Interviewer: The target is a DUF4878 domain-containing protein from the Bacteroidota/Chlorobiota group, possibly just one domain of it, with this sequence: MKYMFLLLLLIAGCELIRIGPNSSGVIILSRETSIGSVYLFKAELDSNNSHAAVQILAKSDGTKYLARERYEMQSEMERLGRILANRTISLYRTDTLQNDSHRIILEFDYLKTYIFTTKKIDNQWYIVDIQNDKQ

The starting design is a 92-residue minibinder: SAKARAKHNHDIIRKQFDEMVAELEAEIKEPEYLKKIKDLQKEFAKLEKEAEKALGEPGKIAALFKALFGVLGLLLDLYKKWKAAKRAQGAQ

Backbone model:
């Protein structure tokens, strides 16, 4: 079923891979991993797709946002996109907090560090917190 | 790739619209508000048809996605009006 495989790749619709920093290999833009979800979030911001970026967010208690809540978060995601879009991820680290919770630390342009707290909810990874690690 | 990205964006906007309708219909039972939700669903469907026709026209598709997202804004406004009406009803 080569046609079904190729069709599924086309339906995914986004660039599905990125080259990781410092020869860290290929990162799959997929909700199946925490780093993949954070990279997908950045890719959606790079594409000015704040409506897609908010789909990756969830509440800190591990519950999903309502659709009307996500709609109201759009302007904040547009603002974050203006800050982060097209910046190069120069370093990443993944710290395991719990079985289904990871801290993803991204360095942008060799200077700015953002910390993404992620949780696995219903077999998909969500971002539940975003912190700018500056003084 | 442009067509695939537009399809991706359209699917996300539709999903959010459908979820918001479901959330409102779980709380709103008054027929006058439910009728307005149905009217907004018809408007959304009309814009979806136009967006599907415009998949190869980047400027037109961007404007149509903005209009689709604007319908979600109208749905949220309807919810807020309903909540205000419920508060006023409790004051009577």

How does it sit on the target?

Designer: It uses its first and third helices to cover a mostly helical patch. The first runs from the target's Glu44 and His51 to its Ala67, Arg68 and Arg70, while the third lies against the target's Tyr71 and Glu72. All structures and binding effects here are predictions from computer-built interfaces, not measurements.

Interviewer: What does Glu19→Gly do in the binder's first helix?

Designer: It gives a predicted loss. Glu19 forms a salt bridge with the target's Arg70, whereas glycine has no side chain and only grazes the target's Ala67. Losing the charge pair is the likely cost, and glycine's flexibility may also loosen the helix.

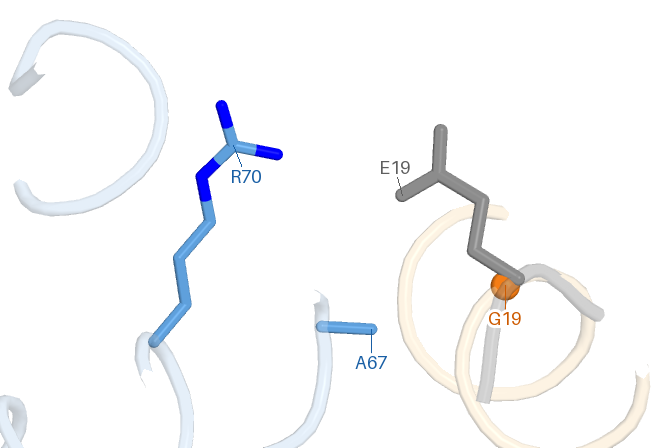
Glu19→Gly near the target's Ala67 and Arg70, with the old side chain in gray, the new residue in orange and target residues in blue. Throughout, dashed lines are the polar contacts of just the one model drawn; some don't hold up in repeat predictions, and the text doesn't count them.

Interviewer: And Glu19→Arg at the same position?

Designer: That variant scores far below the baseline, which is still the starting design. The bridge to the target's Arg70 gives way to an arginine that cannot be placed reliably. Repulsion between two positive side chains is plausible, but the uncertain geometry leaves that an inference.

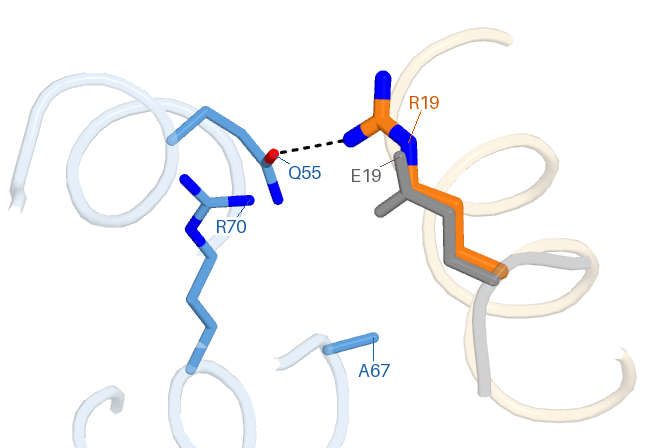
Glu19→Arg with the target's Gln55, Ala67 and Arg70.

Interviewer: How does Ile12→Met fare, earlier in that helix?

Designer: It is computed to be unfavorable. Ile12 nestles against the target's His51, Ala52 and Gln55. Methionine keeps the last two and adds a backbone hydrogen bond with Gln55, but lets go of His51. The compact, branched isoleucine seems to fill this spot better than a longer, flexible chain.

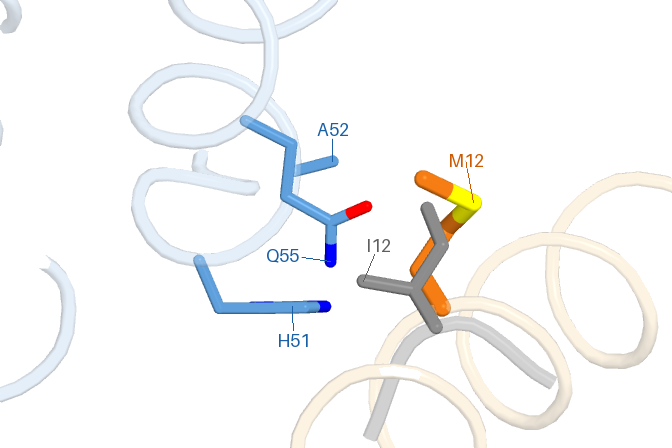
Ile12→Met beside the target's His51, Ala52 and Gln55.

Interviewer: What about Phe69→Leu in the binder's third helix?

Designer: It outperforms the starting design in silico and becomes the baseline. Phe69 rests against the target's His51, Tyr71 and Gln74. In this model leucine gives up that packing but retains the backbone hydrogen bond with Tyr71, and the binder's Asn9 gains a hydrogen bond to His51. Removing the bulky ring may let the first helix settle better around that histidine.

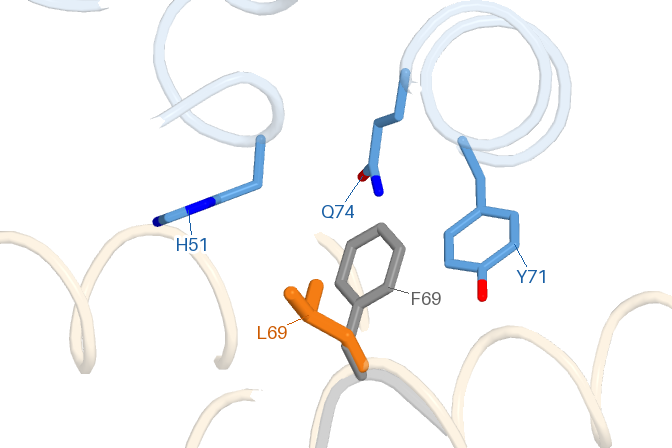
Phe69→Leu among the target's His51, Tyr71 and Gln74.

Interviewer: With Leu69 in place, what comes of Glu57→Gln in a binder loop?

Designer: The prediction is essentially unchanged, so the baseline keeps Glu57. Neither residue makes a lasting contact with the target, which probably explains why removing the charge matters so little.

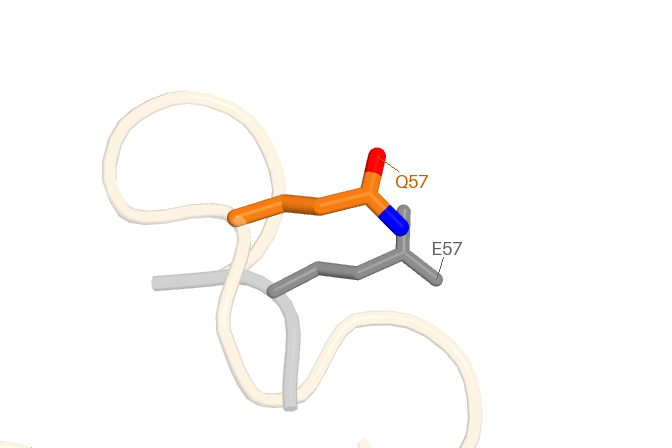
Glu57→Gln, with no target residue close enough to be drawn.

Interviewer: Back in the first helix, how does Met20→Phe compare?

Designer: The predicted loss is large. Met20 fits against the target's Ala67, Arg68 and Tyr71, and phenylalanine reaches only the first two. The binder also loses the salt bridge from Glu23 and the hydrogen bond from Tyr79 to the target's Arg68, along with Lys80's bridge to the target's Glu72. A rigid ring apparently cannot adapt as methionine does, and disturbs the polar links on both helices.

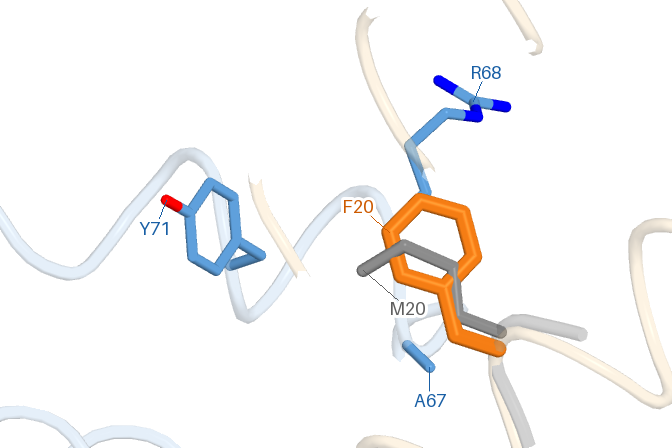
Met20→Phe against the target's Ala67, Arg68 and Tyr71.

Interviewer: What happens with Leu72→Met on the third helix?

Designer: It scores about level with the baseline and is not adopted. Both hydrophobic side chains lean on the target's Tyr71. The binder's Gln16 loses its hydrogen bond to the backbone of the target's Ala67, and the binder's Met20 slips off Tyr71, with no evident net cost.

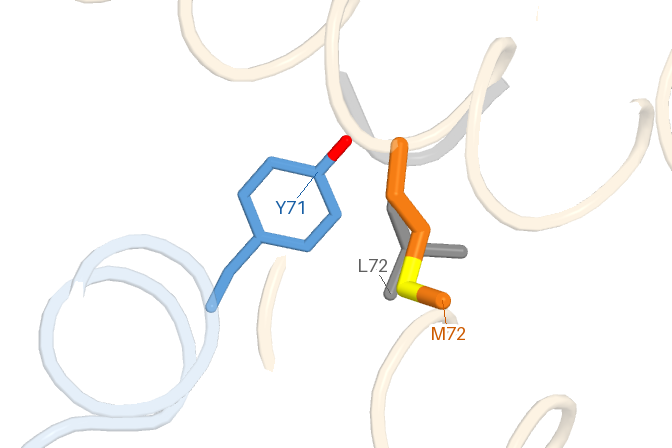
Leu72→Met next to the target's Tyr71.

Interviewer: And His8→Tyr, near the start of the binder?

Designer: This mutation is expected to enhance affinity, and it joins Leu69 in the baseline. His8 hydrogen-bonds to the target's Glu44. Tyrosine also makes a hydrogen bond there and lays its ring against the glutamate as well. The added contact surface, with the polar link preserved, is a reasonable explanation.

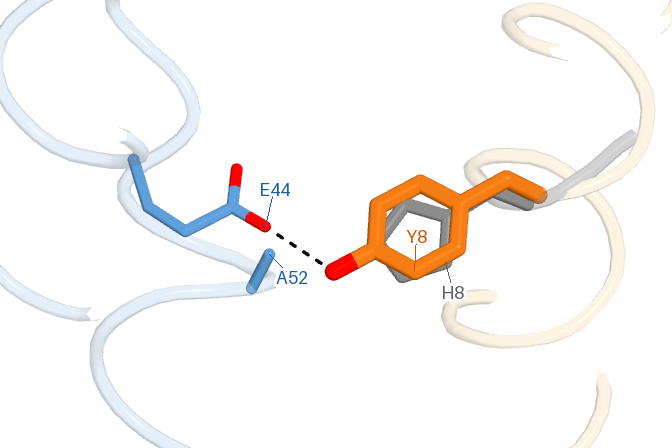
His8→Tyr with the target's Glu44 and Ala52.

Interviewer: What is the effect of Lys80→Ile, late in the third helix?

Designer: The variant underperforms in silico. Lys80 pairs with the target's Glu72, while the shorter, uncharged isoleucine finds no stable partner. The binder's Tyr8 also stops lying against the target's Glu44. The missing salt bridge is the most direct explanation, since a hydrophobic side chain offers little to a carboxylate.

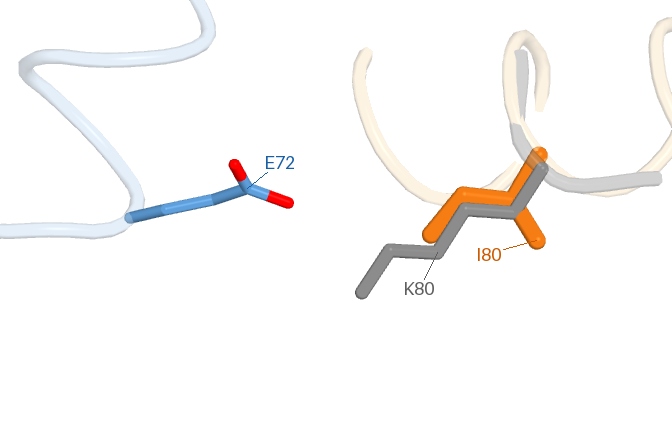
Lys80→Ile near the target's Glu72.

Interviewer: Returning to binder position 12, what about Ile12→Tyr?

Designer: It is computed to be strongly unfavorable. Of isoleucine's partners on the target, His51, Ala52 and Gln55, tyrosine keeps only Gln55. The binder's Asn9 and Gln16 also lose their hydrogen bonds to the target's His51 and Ala67 backbone, respectively. The ring is probably too large for the space. As with methionine, a lower score accompanies the loss of His51 packing.

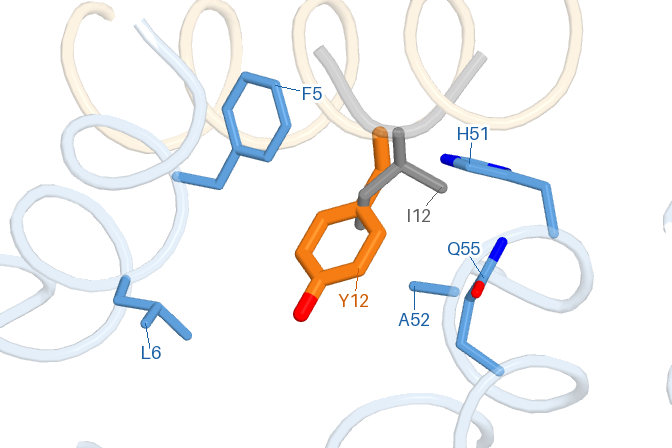
Ile12→Tyr with the target's Phe5, Leu6, His51, Ala52 and Gln55.

Interviewer: How does Glu19→Lys turn out in the binder?

Designer: It is expected to reduce affinity. Lysine cannot replace the salt bridge to the target's Arg70 and merely brushes the target's Ala67. Elsewhere, the binder's Tyr8 and Met20 lose their packing with the target's Glu44 and Tyr71, respectively. Glycine, arginine and lysine all remove the negative charge, which suggests that the charge is what this position contributes.

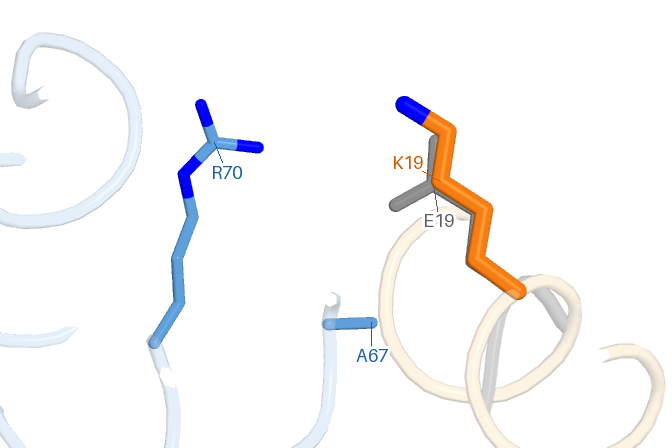
Glu19→Lys near the target's Ala67 and Arg70.

Interviewer: What does the binder's Leu72→Tyr do?

Designer: It falls far below the baseline in silico. Like leucine, tyrosine touches the target's Tyr71, and it adds a hydrogen bond to the target's Ala67 backbone. But the binder's Gln16 loses its own bond to that backbone, Asn9 loses the target's His51, and Met20 loses the target's Tyr71. The bulky ring may be displacing the first helix, so a new hydrogen bond alone is a poor guide.

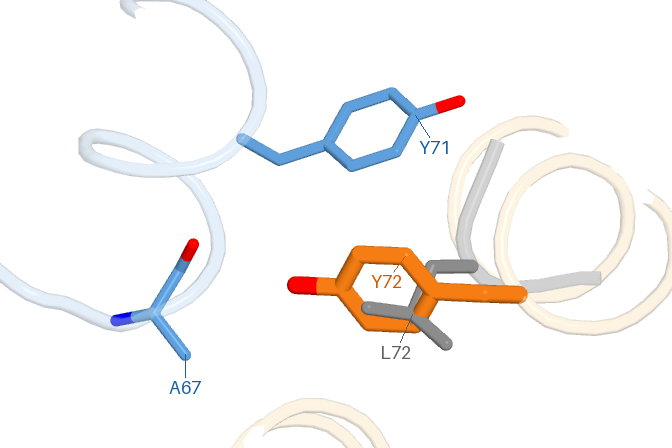
Leu72→Tyr beside the target's Ala67 and Tyr71.

Interviewer: And Tyr79→Phe, farther along the binder's third helix?

Designer: There is no appreciable predicted change, and Tyr79 stays. Phenylalanine still lies against the target's Arg68 but lacks the hydroxyl that hydrogen-bonds to it, so that bond seems dispensable. The binder's Tyr8 loses its packing with the target's Glu44 here too, a reason not to read much into that one contact.

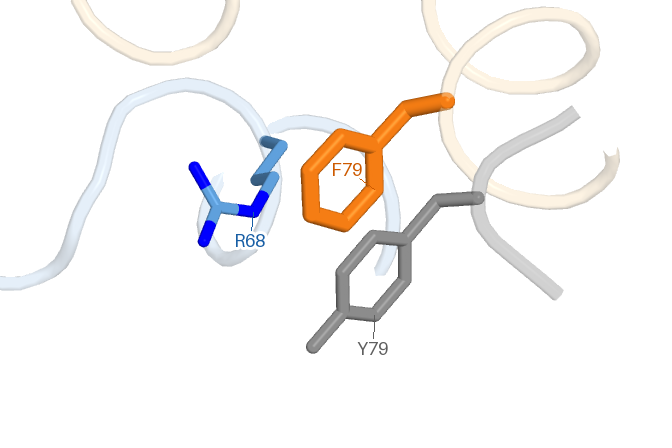
Tyr79→Phe against the target's Arg68.

Interviewer: What about Leu72→Met again, now that the binder carries Tyr8?

Designer: This time it yields a predicted gain, and Met72 enters the baseline. Methionine takes over leucine's contact with the target's Tyr71, and the binder's Met20 again comes off that ring. Unlike before, the binder's Gln16 does not lose its hydrogen bond, but the contacts do not really explain the gain. Since the same mutation is neutral without Tyr8, the benefit may depend on context or reflect variation between predictions.

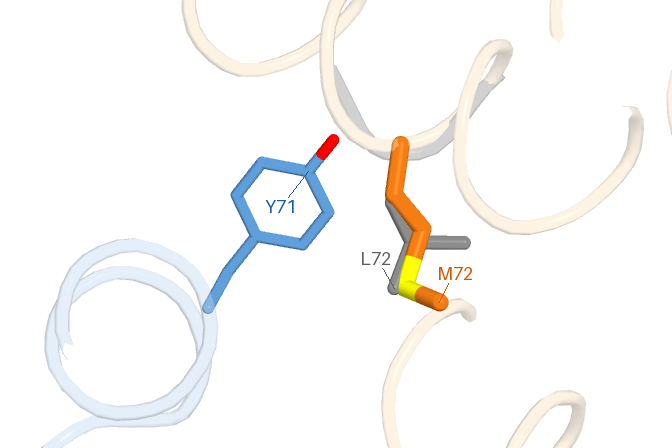
Leu72→Met alongside the target's Tyr71.

Interviewer: How does Asn9→Asp do in the first helix?

Designer: It scores below the baseline. Aspartate keeps asparagine's hydrogen bond to the target's His51 and even packs against it. However, the binder's Tyr8 loses its hydrogen bond to the target's Glu44, and the binder's Leu69, which touches His51 in the current baseline, pulls away. A new negative charge in the same region as Glu44 may unsettle this end of the interface.

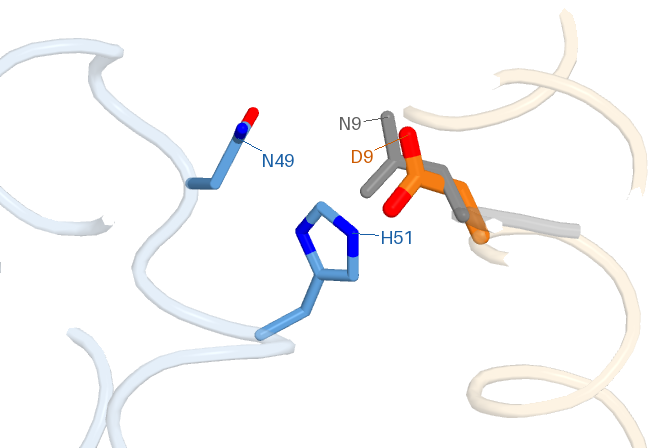
Asn9→Asp with the target's Asn49 and His51.

Interviewer: And Lys81→Glu on the binder's third helix?

Designer: It is computed to be neutral, so Lys81 remains. Neither side chain engages the target consistently. Unlike neighboring Lys80, this lysine has no salt bridge to lose, which probably lets it tolerate even a charge reversal.

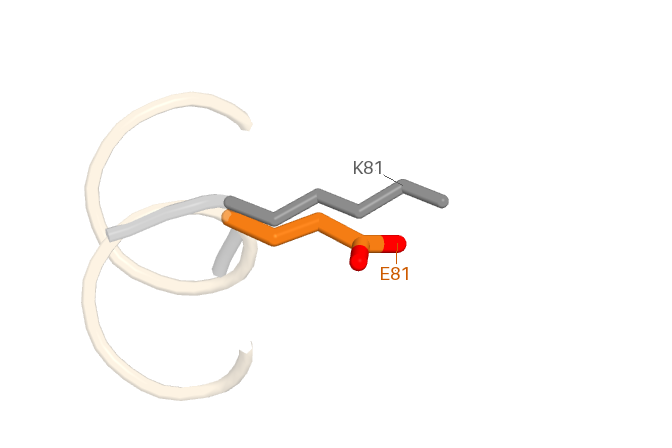
Lys81→Glu, with no target residue near enough to appear.

Interviewer: Which design comes out best overall?

Designer: The one carrying Phe69→Leu, His8→Tyr and Leu72→Met. It scores far above the starting design, and its interface is modelled with confidence. Its sequence is: SAKARAKYNHDIIRKQFDEMVAELEAEIKEPEYLKKIKDLQKEFAKLEKEAEKALGEPGKIAALFKALLGVMGLLLDLYKKWKAAKRAQGAQ

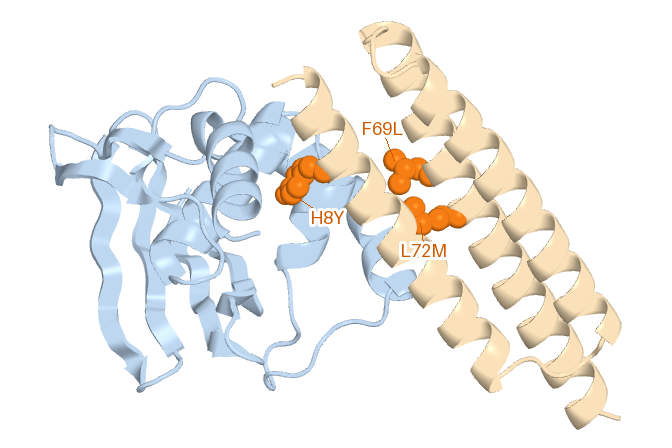
The whole final complex, with the target in pale blue, the binder in pale orange and the side chains that differ from the start as orange spheres.

Interviewer: So what does this target want from a binder?

Designer: The predictions favor moderately sized hydrophobic side chains in the middle of the interface. On the binder, that means Ile12 against the target's His51, Ala52 and Gln55, Met20 against its Ala67 and Arg68, Leu69 beside its His51, and methionine or leucine at 72 against its Tyr71. Aromatic rings score lower at all of these positions. They suit the edges better, with tyrosine at binder position 8 by the target's Glu44, and tyrosine or phenylalanine at 79 by its Arg68.

Around that center, the predictions favor complementary charges: the binder's Glu19 for the target's Arg70, and Lys80 for the target's Glu72. The binder's Glu23 and Glu27 also bridge to the target's Arg68, and its Arg5 to the target's Glu15, though no variant tests them. Binder positions 57 and 81 appear tolerant, while position 9 does better as neutral asparagine than as aspartate. The changes to avoid are those that remove a charge pair or force a bulky ring into the center.